# Side-chain chemistry at a nanobody interface with a Dabb family protein

A surface where helix, loop and β-strand meet poses a mixed chemical problem. A binder must cover nonpolar atoms, give buried polar groups new partners in place of water, and accommodate charges of both signs. The site examined here, on a Dabb family protein from an Acidimicrobiia bacterium, presented such a surface to a nanobody (VHH). All structures and binding effects described below were inferred by computation, and none was observed experimentally.

Target sequence: MIRHCVLFKWNDEVDDAKRAAFLEGLAELLETHEAVRSYAHGADAAINAGNHDYAVTVDFDDEAGFVSYRDDAGHQAFIASRVRPILAERAAVQFEY

Starting nanobody sequence: QVQLVESGGGSVQAGGSLRLSCAASGKTSSLQAMGWFRQAPGKEREGVAALSTRFGRTYYADSVKGRFTVSLDNAKNTVYLQMNSLKPEDTALYYCAAATYFSRDWDAPELYGYWGQGTQVTVSA

Structure prediction before any mutation:
Amino acid sequence: MIRHCVLFKWNDEVDDAKRAAFLEGLAELLETHEAVRSYAHGADAAINAGNHDYAVTVDFDDEAGFVSYRDDAGHQAFIASRVRPILAERAAVQFEY
Amino acid sequence: QVQLVESGGGSVQAGGSLRLSCAASGKTSSLQAMGWFRQAPGKEREGVAALSTRFGRTYYADSVKGRFTVSLDNAKNTVYLQMNSLKPEDTALYYCAAATYFSRDWDAPELYGYWGQGTQVTVSA
Repeated sequence: MIRHCVLFKWNDEVDDAKRAAFLEGLAELLETHEAVRSYAHGADAAINAGNHDYAVTVDFDDEAGFVSYRDDAGHQAFIASRVRPILAERAAVQFEY
Repeated sequence: QVQLVESGGGSVQAGGSLRLSCAASGKTSSLQAMGWFRQAPGKEREGVAALSTRFGRTYYADSVKGRFTVSLDNAKNTVYLQMNSLKPEDTALYYCAAATYFSRDWDAPELYGYWGQGTQVTVSA
């Protein structure tokens, strides 16, 4: 299986409405894309200073499933409209397990 | 870290209705999935219904579709199971379950880390 992990740090343009729009777009993507097997996501718990603001994990059966999700037009539109305008930093890893 | 308490079980005649409640307390913000399982004597525990706590999408076993409805009240951290048109085959101990991630295999009990003690539902012919 493949686990895709992404961390976001928000920029100064973020507000409650844009967070809600991000979550709405994320819901549509994770609940409707057939390659998505499982997911978890959430805001940083504020235990340590200097962390990123939000994390998403998504599981796929294999690399082809992840590539299908990565290259999906709906996913790319979600990134362009709901993530990129509020994004300062992004980090990602995919690992096999 | 999360406690689940079921209520609303009882005895009813076939064709009747019951509403189960599951109140969650503790670190409930960590939950991504909640659901209902049931176990009849001598049978394996089976998934009845579940929902994504973040997105609200619902899932049902084929045997209960159209009769049962799962719902969530976020303000009360409470999931409900409305059971209509009850049949003797629905007689079981009903468990609330919760997980810190959502899976498409929503009916697999091994994917849930938190469990209630169960509430008995008995349906007479």

Residues were numbered sequentially along each chain, without an antibody numbering scheme. Each variant was made from, and compared with, the best design up to that point, termed the current lead.

## CDR3 and the target strands

The predicted effect of Tyr101Arg, in CDR3 of the starting nanobody, was strongly positive. The tyrosine had only grazed target Ser38, Tyr39 and Ala40. Arginine lay against target Tyr39 and Ala40, hydrogen-bonded to Thr57 and formed a salt bridge with Asp59. Its long chain and charged tip apparently reached partners that tyrosine had left unused, outweighing any repulsion from nearby target Arg3. This variant became the current lead.

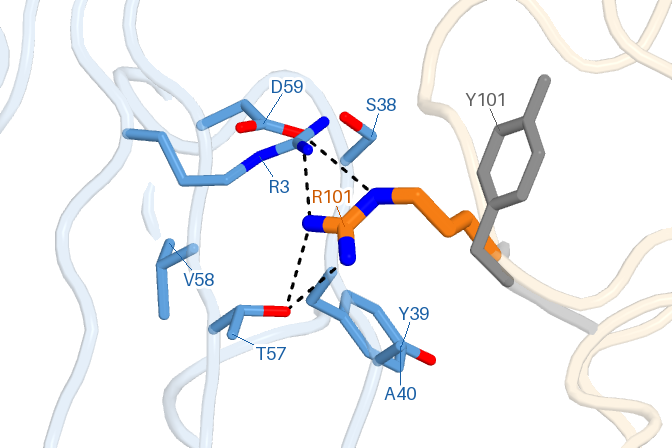
Tyr101Arg among target Arg3, Tyr39, Ala40, Thr57 and Asp59, with the old side chain in gray, the new one in orange and target residues in blue. Here and below, any dashes link polar atoms that lie close in one sampled model; the text goes by what most predictions agree on, which may be fewer bonds.

## CDR2 between helix and strand

Phe55Tyr, in CDR2, was predicted to be advantageous. In the current lead, phenylalanine had rested on Ala27 and Glu31 of the target helix. Tyrosine preserved those contacts, also met Tyr39 and His41 on the target strand, and hydrogen-bonded to His41. The hydroxyl probably supplied a polar anchor without sacrificing the packing of the ring. Tyr55 was carried forward, so the current lead now contained Tyr101Arg + Phe55Tyr.

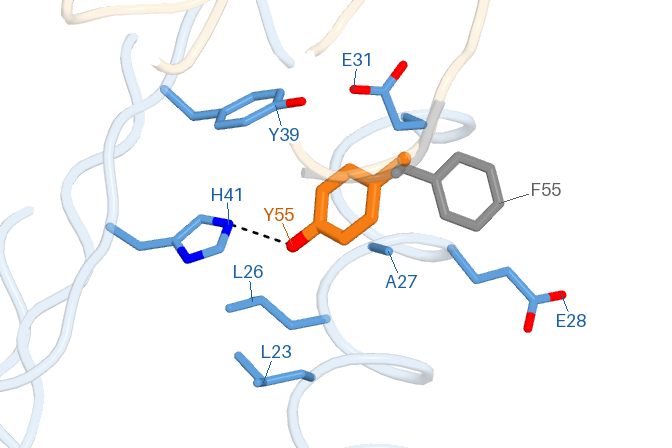
Phe55Tyr beside target Ala27, Glu31, Tyr39 and His41.

At the same position, Tyr55Leu was expected to hurt binding. Leucine still touched target Ala27 and Glu31 but gave up the contacts with Tyr39 and His41, and binder Ser52 lost its hydrogen bond to target Tyr39. A shorter, purely nonpolar side chain seemed able to serve only the helical side of this site. Tyrosine was retained.

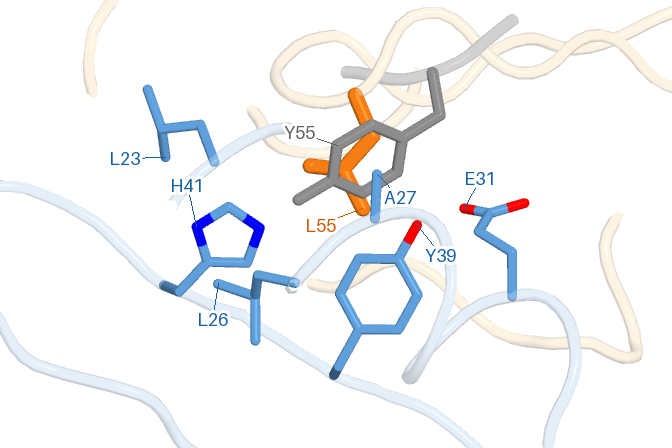
Tyr55Leu beside target Ala27, Glu31, Tyr39 and His41.

The Ser52Asp variant, also in CDR2, underperformed the current lead by a wide margin in silico and was discarded. Serine had hydrogen-bonded to target Tyr39, whereas the variant could not be placed reliably on the target, leaving its contacts unknown. A larger, charged group may have been hard to accommodate where a small hydroxyl had fitted.

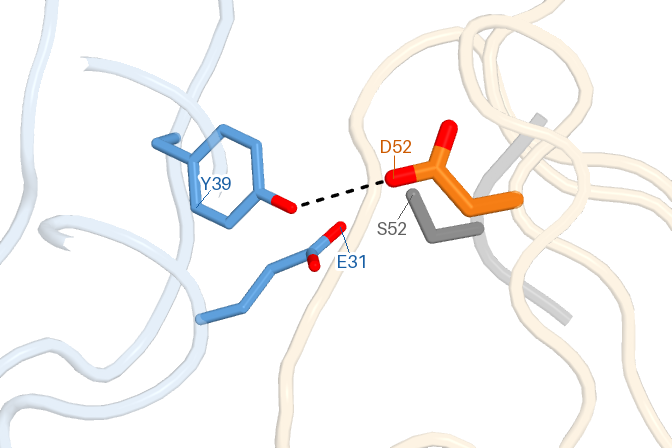
Ser52Asp with target Glu31 and Tyr39.

Reversing a CDR2 charge with Arg57Asp was predicted to be severely damaging. Arginine had lain along target Glu31 and donated a hydrogen bond to its backbone. Aspartate stayed in contact but lacked that bond and brought a negative charge close to the glutamate. Binder Arg54 also lost its bond to the backbone of target His41. Repulsion and lost hydrogen bonding probably both contributed, and Arg57 was kept.

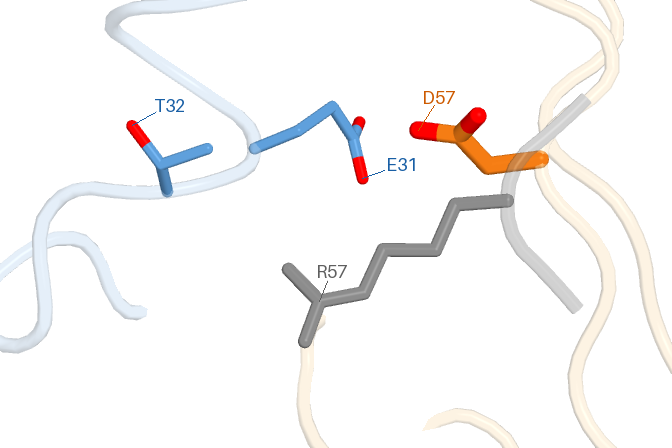
Arg57Asp next to target Glu31 and Thr32.

For the neighbouring replacement Arg54Gln, the predicted effect was negative. Glutamine remained against target His41 but did not reproduce arginine's hydrogen bond to that residue's backbone. Elsewhere, binder Ser52 lost its bond to target Tyr39, while binder Tyr55 gained contact with target Glu28 and gave up its Tyr39 contact and His41 hydrogen bond. Arg54, which was retained, may therefore have helped to position the whole loop.

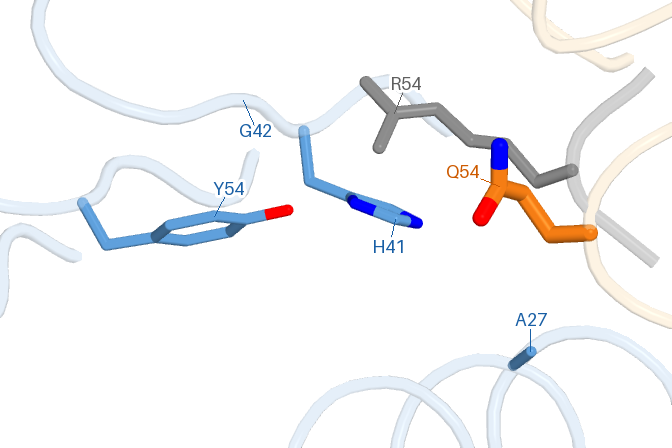
Arg54Gln near target Ala27, His41, Gly42 and Tyr54.

## CDR3 around target Arg37

Arg104Gly, in CDR3, was expected to hurt binding greatly. In the current lead, arginine hydrogen-bonded to the backbone of target His33 and Val36, rested against Arg37, and shared a backbone-to-backbone hydrogen bond with it. No dependable binding arrangement emerged for the glycine variant, which was dropped. Removing the side chain plausibly cost an anchor on the target loop while making CDR3 more flexible.

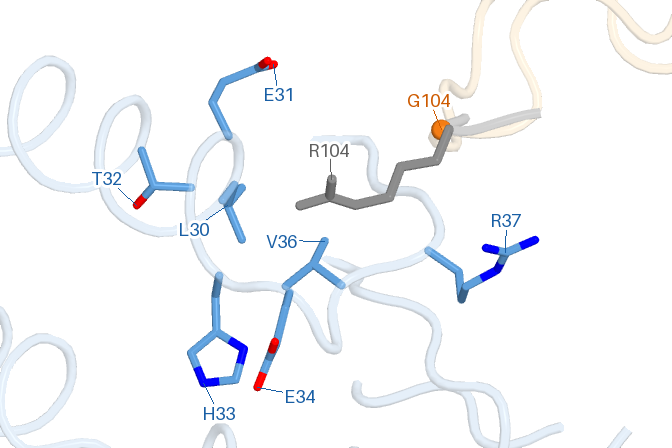
Arg104Gly, with the variant superimposed on the earlier design's pose, near target His33, Val36 and Arg37.

One residue further along, Asp105Arg underperformed in silico. Aspartate had formed a salt bridge with target Arg37, but the new arginine found no lasting partner on the target. Binder Arg104 gained a hydrogen bond to the backbone of target Leu30 while losing its packing against Arg37. The result suggested that a complementary negative charge was useful here, and Asp105 stayed.

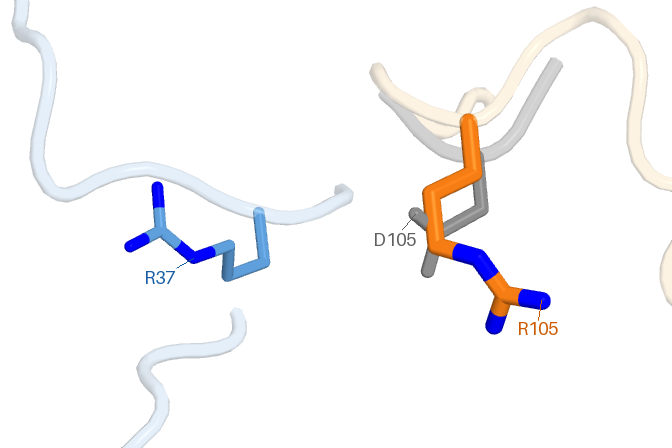
Asp105Arg with target Arg37.

## The helix and strands facing the binding loops

Back in CDR2, Tyr55Arg was predicted to be tolerated, performing about as well as the current lead. Arginine kept the contacts with target Ala27 and Glu31 and exchanged those with Tyr39 and His41 for packing and a salt bridge with Glu28. The bond from binder Ser52 to target Tyr39 disappeared, as did the packing of binder Arg57 and Arg104 against target Glu31 and Arg37, respectively. The new ion pair may have offset these losses. Without a clear gain, tyrosine remained in place.

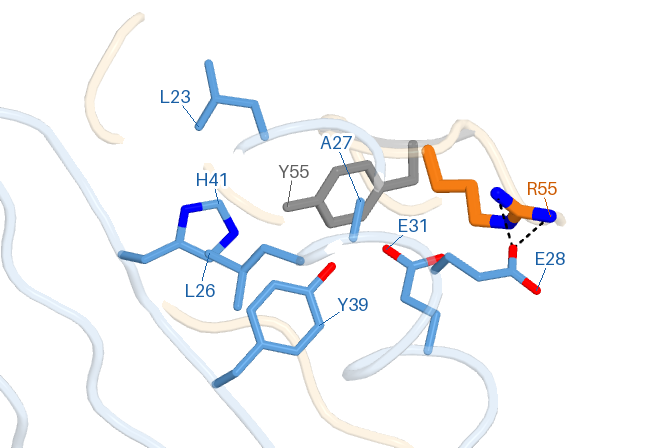
Tyr55Arg among target Ala27, Glu28, Glu31, Tyr39 and His41.

The CDR3 replacement Arg101Phe had a strongly negative predicted effect and was not adopted. Like the original tyrosine, phenylalanine merely brushed target Ser38, Tyr39 and Ala40, and arginine's bonds to Thr57 and Asp59 were gone. Binder Tyr55 also picked up target Glu28 while losing its Tyr39 contact and His41 hydrogen bond. The poor showing of both aromatic residues implied that this position depended on polar pairing more than on bulk.

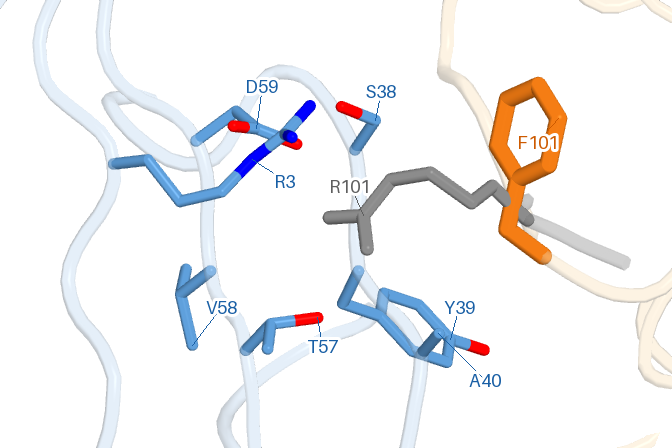
Arg101Phe among target Ser38, Tyr39, Ala40, Thr57 and Asp59.

In CDR1, Gln32Glu was predicted to be damaging. Both side chains sat against target Ala40 and were modelled with a hydrogen bond to the backbone of His41, and binder Arg54 even gained a further bond to that histidine. The contacts thus did not explain the result, although partly burying a new charge could have carried a cost. Glutamine was kept.

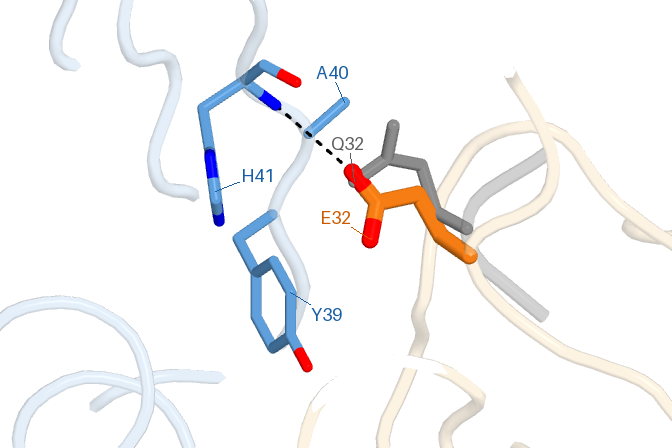
Gln32Glu beside target Tyr39, Ala40 and His41.

Arg101Asp, in CDR3, fell far short of the current lead in silico and was rejected. The variant's position on the target was too uncertain for contacts to be assigned. Aspartate lacked the reach with which arginine had engaged target Thr57 and Asp59, and its charge would presumably have opposed the latter. Any attraction to nearby target Arg3 apparently did not compensate.

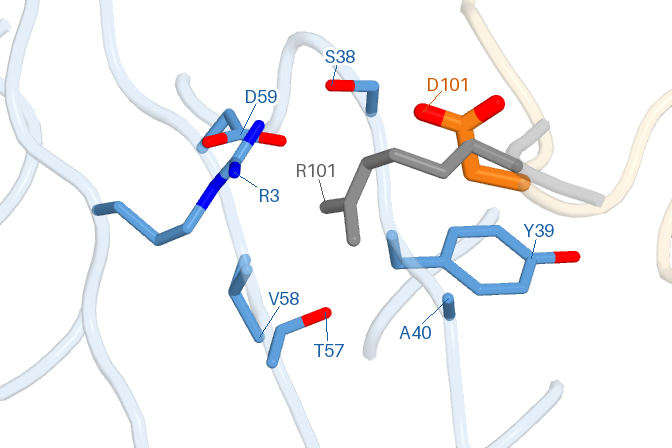
Arg101Asp with target Arg3, Tyr39, Thr57 and Asp59.

The CDR2 replacement Tyr55Asn was expected to hurt. Asparagine touched target Ala27 and hydrogen-bonded to Tyr39, but lost tyrosine's contacts with Glu31 and His41. Binder Arg57 traded its bond to the target Glu31 backbone for a salt bridge with Glu28, and binder Arg101 gained a bond to the target Thr57 backbone. Tyr55 was retained. Taken together, the residues tried here suggested a need for both length and a polar tip, which tyrosine and arginine combined and phenylalanine, leucine and asparagine did not.

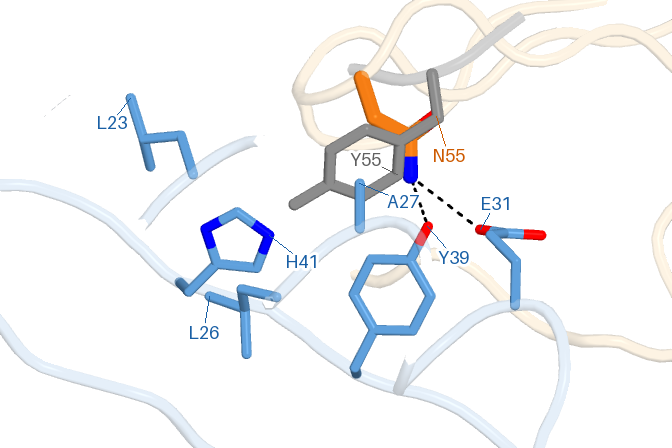
Tyr55Asn beside target Ala27, Glu31, Tyr39 and His41.

## The strand edge and adjoining loop

Shortening a CDR1 side chain with Gln32Asn had a negative predicted effect. Glutamine had packed against target Ala40 and bonded to the His41 backbone, whereas asparagine only skimmed Tyr39, Ala40 and His41. With one methylene fewer, the amide probably could not reach its partner. The current lead was unchanged.

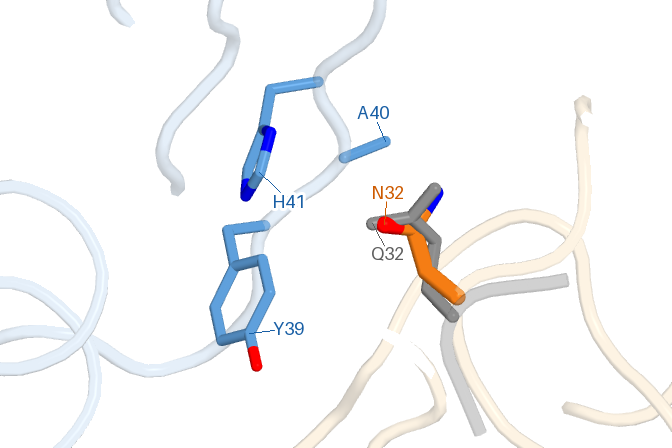
Gln32Asn beside target Tyr39, Ala40 and His41.

Phe102Ile, in CDR3, was predicted to be highly damaging and was set aside. Its direct contacts offered no explanation, since both residues lay against target Tyr39 and hydrogen-bonded to it backbone to backbone. Binder Arg101 and Ser103 even gained bonds to the backbone of target Thr57 and Arg37, respectively. In CDR2, however, Ser52 lost its bond to target Tyr39, and Tyr55 lost its packing against target Glu31 and Tyr39. The flat ring may have supported an arrangement around that target tyrosine which β-branched isoleucine could not.

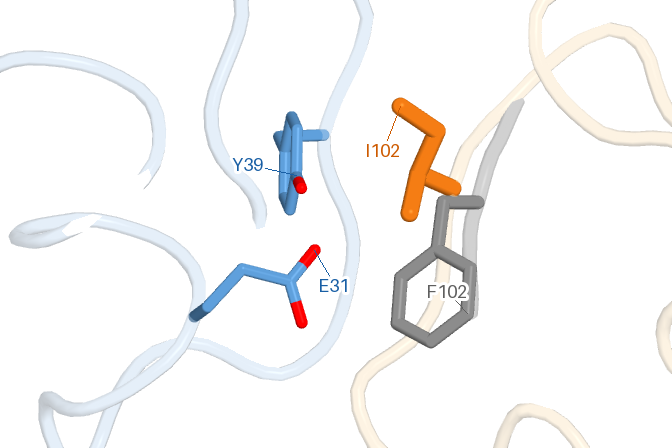
Phe102Ile with target Glu31 and Tyr39.

In the same loop, Arg104Pro underperformed heavily in silico and was not carried forward. Proline made only glancing contact with target Leu30, Glu31, Val36 and Arg37, and arginine's hydrogen bonds were lost. Binder Ser52 let go of target Tyr39, and binder Tyr55 of Glu31 and Tyr39. New contacts from binder Tyr55, Arg57 and Arg101 to target Leu23, Glu28 and Thr57, respectively, did not make up the difference. Proline's lack of a backbone NH may have mattered, but the similar outcome with glycine pointed to loss of the arginine side chain or a changed loop shape.

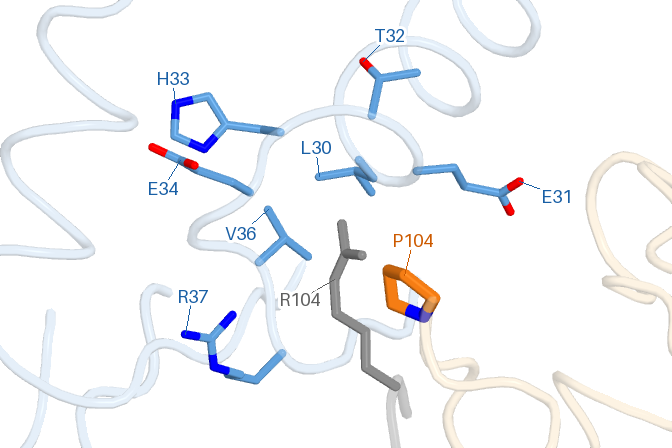
Arg104Pro near target Leu30, Glu31, His33, Val36 and Arg37.

## The interface as a whole

The best design overall was Tyr101Arg + Phe55Tyr. It far outperformed the starting nanobody in silico, although its interface was predicted with only moderate confidence.

Final nanobody sequence: QVQLVESGGGSVQAGGSLRLSCAASGKTSSLQAMGWFRQAPGKEREGVAALSTRYGRTYYADSVKGRFTVSLDNAKNTVYLQMNSLKPEDTALYYCAAATRFSRDWDAPELYGYWGQGTQVTVSA

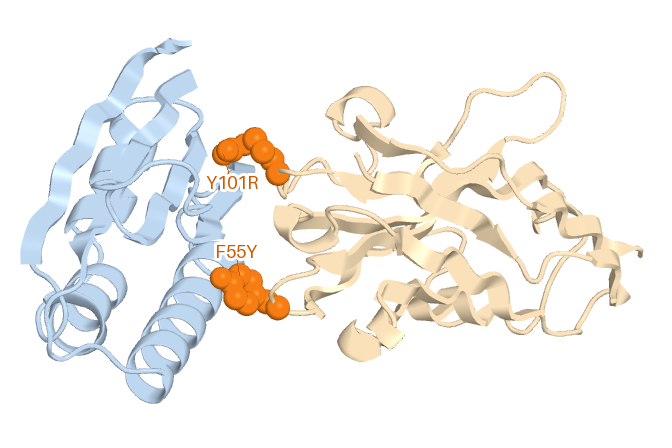
The whole final complex, with the target in pale blue, the binder in pale orange and the side chains introduced by Tyr101Arg + Phe55Tyr as orange spheres.

The predictions favored a binder that followed the target strand from Arg37 to His41 and anchored itself on either side. In CDR3, they favored a long, positive side chain at position 101 to reach target Thr57 and Asp59, an aromatic ring at 102 against target Tyr39, arginine at 104 to bond with the target loop backbone, and an acidic residue at 105 opposite target Arg37.

In CDR2, the preferred residues were a small hydroxyl-bearing serine at 52 and arginines at 54 and 57, which bonded to the backbone of target His41 and Glu31. Binder position 55 did best with a large side chain ending in a polar group, either tyrosine or arginine. In CDR1, position 32 favored a neutral amide with the length of glutamine.

The predictions argued against acidic residues at binder positions 32, 52, 57 and 101, a positive charge at 105, aromatic rings at 101, isoleucine at 102, glycine or proline at 104, and shorter side chains at 32, 54 and 55. On this target, predicted binding was generally best when a side chain both packed against the surface and reached a complementary polar partner.